# Reading a Minibinder's Interface with Nicotinamidase

The surface this binder covers on bacterial nicotinamidase is mostly loops, with a few strand residues among them. It offers hydrophobic side chains, charged groups and exposed backbone to a 78-residue helical minibinder.

Target sequence: MKALIIVDVQNDFLPGGSLAVEHGDEIIPLINRLQSDYGLIVATQDWHPVHHKSFAKEHPGKSVFEVIELNGLEQRLWPTHCVQGSSGAAFHEQLDMDRVEAVFRKGIDPEIDSYSGFFDNGRRKNTGLAGYLRDRNIEEVHVCGLAADYCVYFTAKDALSLGFKTAILTDATKAIDPAQFEKLARSFEEDSGRLI

Starting binder: HNNLTPAERRERERRMLIRLIGNAQRALRGEDYDPDADLPDVTAEERELKQKNKKLSPAMLRAYVRVARNQLREVRQQ

Computed backbone of the complex, before any changes:
């Protein structure tokens, strides 16, 4: 049985949001149509406390998109986004959530970012997503959403490492940096991932 | 100068954002432009941020401009 993982289709990652992905809203109609092809549909949701240490605002003298070391990990700094309970953290109103059985919030710990829907960036804590999928006897996952070169890629990479057959739905994702995603997608295929 | 009021910090942030947006847009156009030559009150912090923007790909520079414009709107609404 196949599961669809809808990654972070939230207002802050869409046009008008604080960390908008260019053309990101264009994936939503396709994601809605795709849902009928899957026996299980879940979503991930960036859900940051307001003072999350991945935010550039928390580091005087540092800029958005600058790379720093945070608690022993390489961290790209982001604008403030997807703050818990804010409209920016809400799923886009056009995304069909009626068939989404479960939502896995991530990035809750202020001390560590969480691009993957499975683990934080240090693989120190999991979200429970892997256990949910395994308890439902899922062997194959398809990953879509935002952004292709960050949360989507890292979710797909973790799914592969956990033993799931994994595909990235390339028409149902958009990258912040498309050239970077092309490199990551090649690496994903080299690791036996599929691009559909 | 280490004792900025909240209003003074907001005004410094506004000025920095305007300069950073301009620098990123000039970089996107491929212009050989040294914004420090046109902005005599540029701080060392502002100069360092401009150099970091020069390391970003065109797609990341466009994302940076979008983010910075959103932040500027927020500062102006305070």
């Amino acid at each position: 049985m196949k599961a669809l993982i809808i990654v972070d289709v939230q207002n802050d990652f869409l046009p008008g949001g604080s960390l908008a992905v260019e053309h990101g809203d264009e994936i939503i109609p396709l994601i809605n149509r795709l849902q009928s092809d899957y026996g299980l549909i879940v979503a991930t949701q960036d859900w940051h406390p307001v003072h999350h240490k991945s935010f550039a605002k928390e580091h005087p003298g540092k800029s958005v998109f600058e790379v720093i070391e945070l608690n022993g990990l390489e961290q790209r700094l982001w604008p403030t986004h997807c703050v818990q309970g804010s409209s920016g953290a809400a799923f886009h109103e056009q995304l069909d959530m009626d068939r989404v059985e479960a939502v896995f919030r991530k990035g809750i710990d202020p001390e560590i970012d969480s691009y993957s829907g499975f683990f934080d960036n240090g693989r120190r804590k999991n979200t429970g997503l892997a256990g949910y999928l395994r308890d439902r006897n899922i062997e194959e996952v398809h990953v879509c959403g935002l952004a292709a070169d960050y949360c989507v890629y890292f979710t797909a990479k973790d799914a592969l490492s956990l033993g799931f057959k994994t595909a990235i739905l390339t028409d149902a994702t958009k990258a912040i940096d498309p050239a970077q995603f092309e490199k990551l997608a090649r690496s994903f295929e080299e690791d036996s991932g599929r691009l559909i | 100068h280490n004792n900025l009021t909240p209003a003074e910090r907001r005004e410094r942030e506004r000025r920095m954002l305007i300069r950073l947006i301009g620098n990123a847009q000039r970089a996107l156009r491929g212009e050989d432009y040294d914004p420090d030559a046109d902005l005599p009150d540029v701080t060392a912090e502002e100069r360092e941020l401009k150099q970091k923007n020069k390391k970003l790909s065109p797609a990341m520079l466009r994302a940076y401009v979008r983010v910075a414009r959103n932040q500027l709107r927020e500062v102006r609404q305070q």

Every structure and binding outcome here is computed from modelled complexes, and none is measured. Each round makes one mutation in the working design, meaning the best binder so far.

## Acidic patches and the central hydrophobic surface

Does A59R weaken or strengthen the binder's grip?

Prediction: It weakens it greatly. Alanine 59, in helix 3, rests against target D177. Arginine might seem a natural partner for that acid, yet the variant has no reliably modelled binding position. Perhaps there is room only for a small side chain.

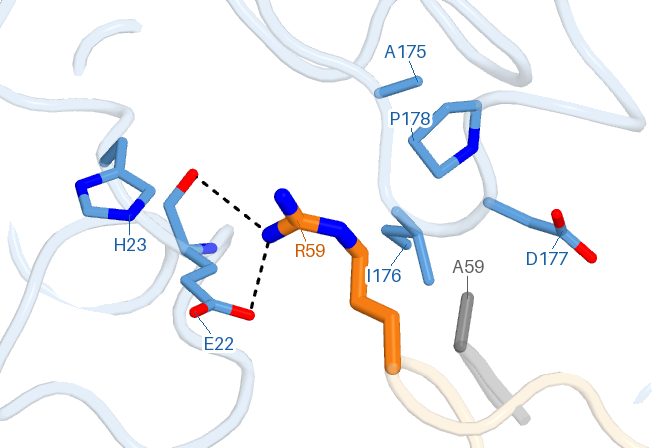
A59R near target I176, D177 and P178, with the old side chain gray, the new one orange and target residues blue. Dashes in these pictures mark polar contacts in a single prediction; the text counts only contacts that most of the models share.

Would E48H tighten or loosen the grip?

Prediction: Tighten it. Glutamate 48, in helix 2, has no lasting contact, whereas histidine hydrogen-bonds to target E66, and binder E45 settles against target G61. Removing a negative charge near another acid plausibly helps. E48H joins the working design.

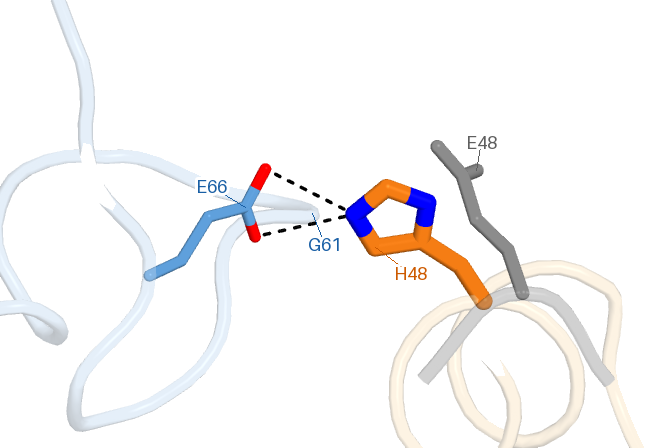
E48H with target G61 and E66.

What verdict would you give Q71I?

Prediction: Unfavourable; binding goes down. Glutamine 71, in helix 3, grazes target V64 and P79, while isoleucine grazes only V64. Such faint contacts do not readily explain the loss.

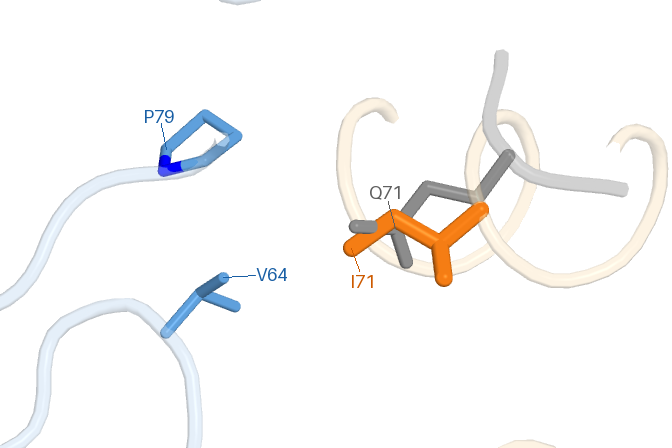
Q71I with target V64 and P79.

If the A63L variant were made, would it lose grip?

Prediction: Yes, its grip would loosen. Alanine 63, in helix 3, lies against target F65. Leucine keeps that contact and adds target L19, but binder M60 loses target I176. The extra bulk may disturb its neighbour's fit.

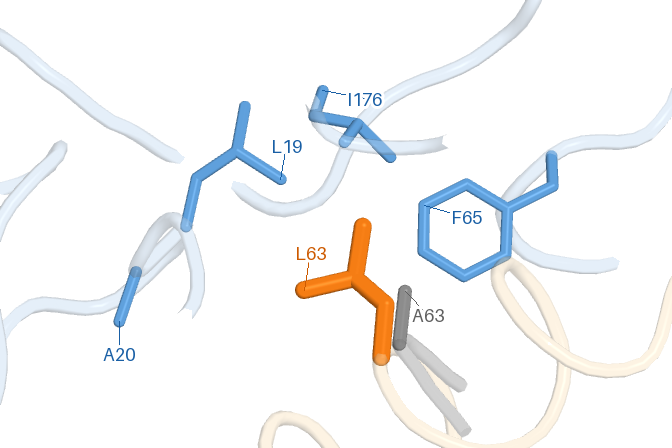
A63L with target L19, A20, F65 and I176.

## The glycine-rich loop and the periphery

We need a binder at least as good as the working design. Does N70H clear that bar?

Prediction: Yes, and surpasses it. Asparagine 70, in helix 3, only brushes target G16, G17 and S18. Histidine hydrogen-bonds to the G16 backbone and lies against the other two, while binder V67 shifts from target V64 to L19. Glycines leave backbone accessible, which may suit a flat, polar ring. N70H is carried forward.

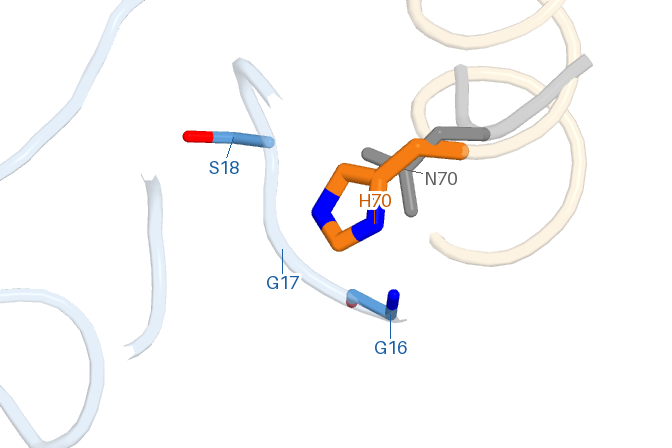
N70H with target G16, G17 and S18.

Can you tell whether A44D weakens or strengthens the grip?

Prediction: Neither; it is essentially unchanged. Neither side chain at this helix 2 position holds a target contact, so the added charge apparently matters little. Alanine stays.

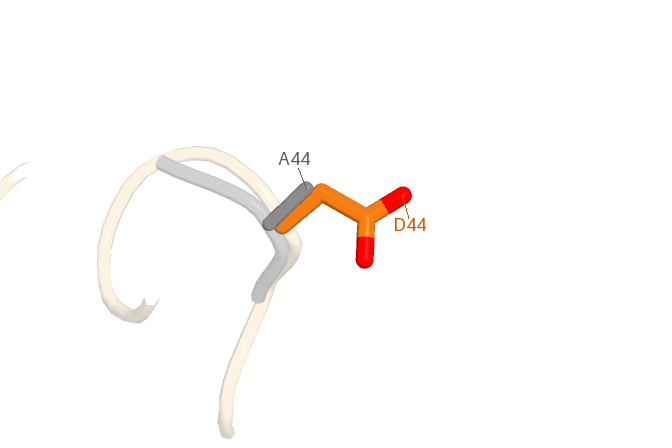
A44D, with no target residue close enough to be drawn.

## Along helix 3

Would M60Y tighten or loosen the hold on the target?

Prediction: Neither, likely. Methionine 60 sits against target F65 and I176. Tyrosine keeps both, adds target R76 and hydrogen-bonds to target Y150, but binder S57 loses its hydrogen bond to target D177. The gains and the loss may cancel, and methionine stays.

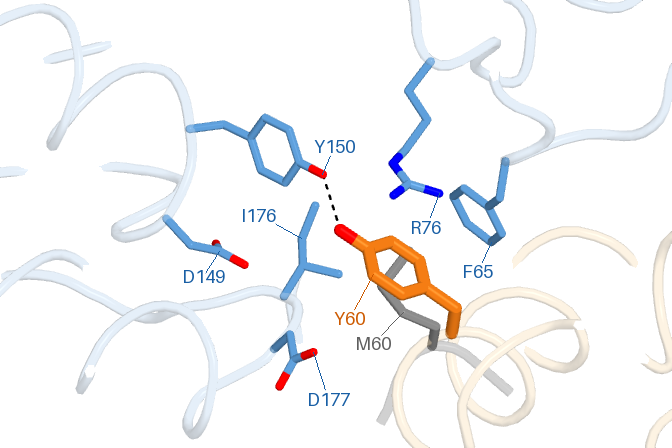
M60Y with target F65, R76, Y150, I176 and D177.

What is your verdict on H70R?

Prediction: Unfavourable; binding drops. Arginine preserves histidine's contacts with target G16, G17 and S18, and binder R62 gains a salt bridge to target E22. However, binder V67 loses target L19. That loss, or the cost of ordering a flexible side chain, may be responsible.

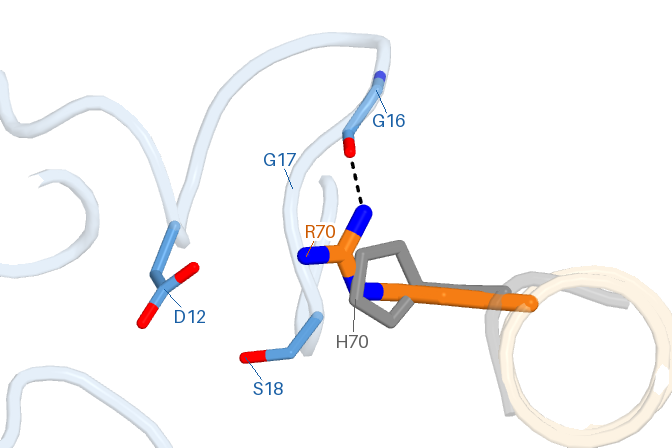
H70R with target D12, G16, G17 and S18.

If we made M60H, would the binder lose grip?

Prediction: Yes, its grip would loosen sharply. Histidine keeps target F65 but trades I176 for R76. Both methionine and tyrosine reach I176, suggesting that this shorter, polar ring leaves an important hydrophobic contact unfilled.

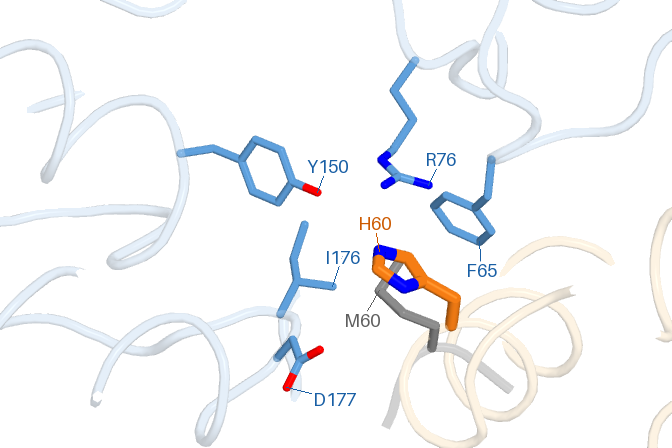
M60H with target F65, R76 and I176.

## Helix 2 and the connecting loop

Does H48K give us a binder at least as good as the working design?

Prediction: Yes, it roughly matches it. Histidine here only skims target G61 and E66. Lysine makes no stable contact, although binder K52 gains contacts with target G61 and S63 while approaching the like charge of target K62. The tie suggests that removing glutamate matters more than histidine's particular hydrogen bond. Histidine stays.

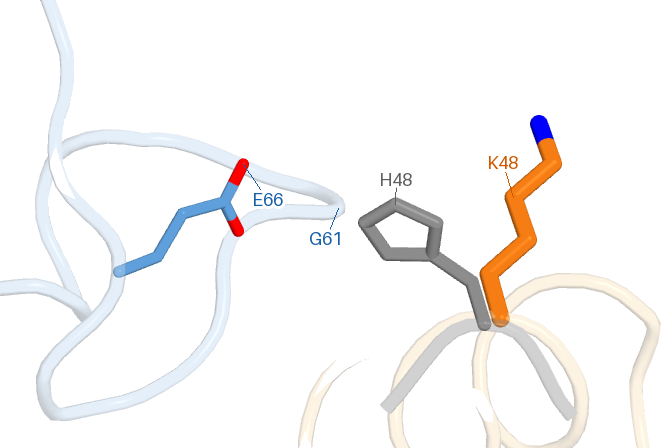
H48K with target G61 and E66.

Does L56I strengthen the grip or weaken it?

Prediction: It weakens it severely. Leucine 56, in the loop before helix 3, leans on target F65, and isoleucine loses that contact. Binder E45 also loses target G61, and binder K52 loses its packing and salt bridge with target E66. Moving a branch closer to the backbone seems enough to unsettle this whole edge.

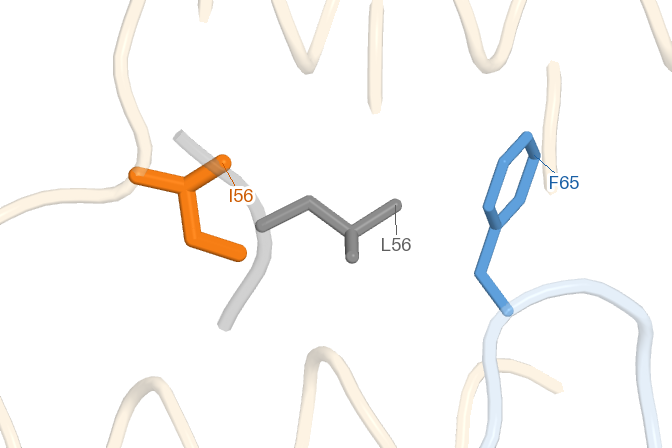
L56I with target F65.

Would S57Y make the grip tighter or looser?

Prediction: Much looser. Serine 57, in the same loop, hydrogen-bonds to target D177. With tyrosine, the binder cannot be placed with confidence. Both carry a hydroxyl, but tyrosine's sits beyond a large ring that probably does not fit.

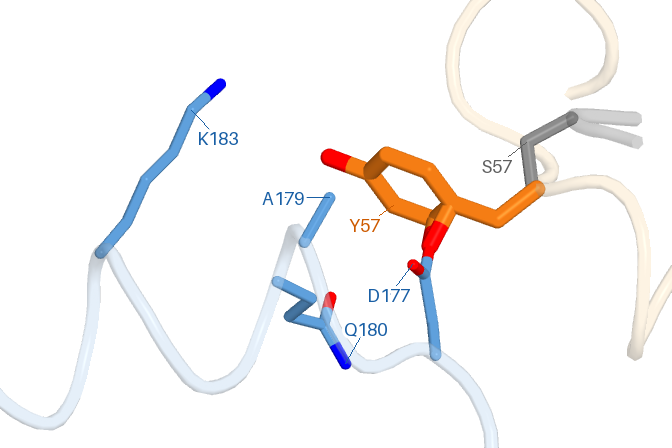
S57Y with target D177, A179, Q180 and K183.

## The hydrophobic surface and its rim

How would you judge V67L for binding?

Prediction: Very unfavourable; binding falls steeply. Valine 67, in helix 3, nestles against target L19 and P79. The leucine variant yields no dependable pose, so crowding by the longer side chain is only an inference.

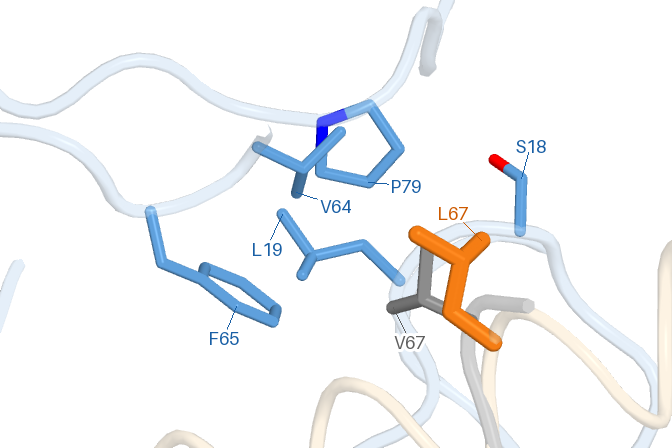
V67L with target L19, V64, F65 and P79.

Would an L49A variant lose grip on the target?

Prediction: No, its grip would tighten. Leucine 49, in helix 2, presses on target S63, which alanine hardly reaches. Meanwhile, binder H48 gains packing against target E66, and binder M60 against target R76. Trimming a bulky group beside a polar loop may let the binder seat better. L49A enters the working design.

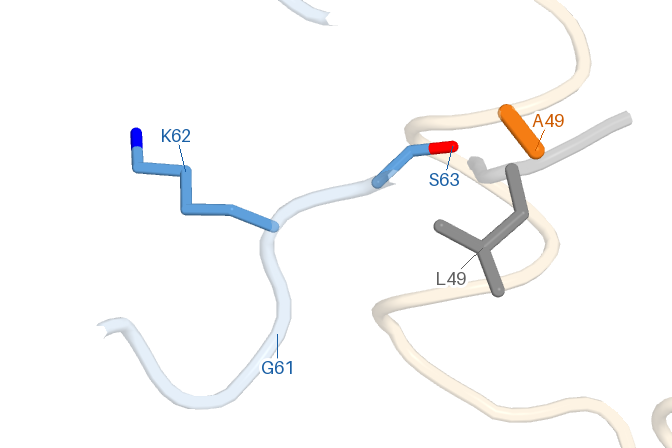
L49A with target G61, K62 and S63.

Does M60V meet the standard of the working design?

Prediction: No, it falls far short. Methionine now spans target F65, R76, I176 and D177, while valine reaches only F65 and D177. As in the M60H round, losing I176 accompanies a large drop, which suggests that reach matters here.

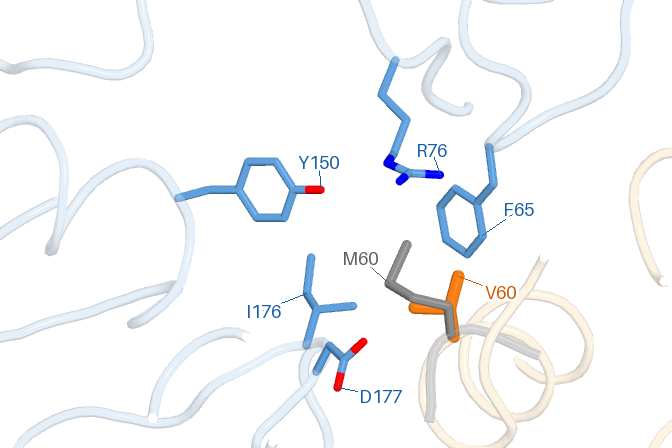
M60V with target F65, R76, I176 and D177.

Would you say K52N weakens or strengthens the grip?

Prediction: Neither; it stays about the same. Lysine 52, in helix 2, hydrogen-bonds to target S63 and the V64 backbone and lies along F65 and E66. Asparagine keeps the E66 contact and bonds to the F65 backbone, perhaps an adequate substitute. Lysine stays.

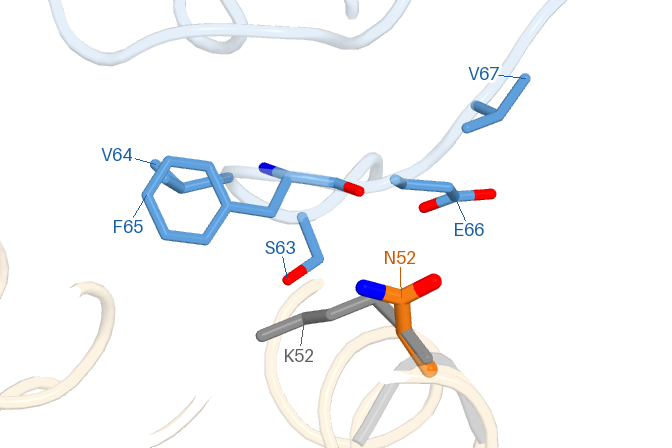
K52N with target S63, V64, F65 and E66.

## The whole interface

The best design carries E48H, L49A and N70H. It is predicted to bind far better than the start, with a confidently modelled interface.

Final binder: HNNLTPAERRERERRMLIRLIGNAQRALRGEDYDPDADLPDVTAEERHAKQKNKKLSPAMLRAYVRVARHQLREVRQQ

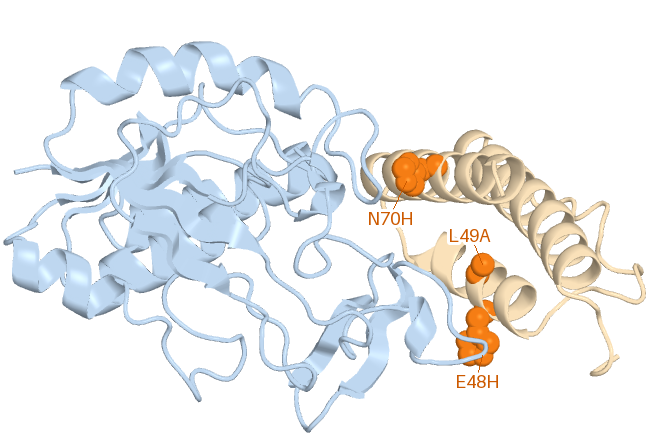
The final complex, with the target pale blue, the binder pale orange and side chains that differ from the start as orange spheres.

What does this target want from a binder? The predictions favor closely fitted hydrophobic contacts: leucine at 56 against target F65, valine at 67 against target L19 and P79, and a side chain at 60, methionine or tyrosine, long enough to bridge target F65 and I176. They favor small residues nearby, with alanine at 49, 59 and 63.

Among polar positions, they favor serine at 57 beside target D177 and histidine at 70 along the glycine-rich loop. Position 48 accepts histidine or lysine, and 52 accepts lysine or asparagine. Binder Y64 lies against target V64 and F65, and binder R66 pairs with target E22, though neither is varied here.

The predictions argue against glutamate at 48, isoleucine at 56 or 71, arginine at 70, a short side chain at 60, and added bulk at 57, 59, 63 or 67.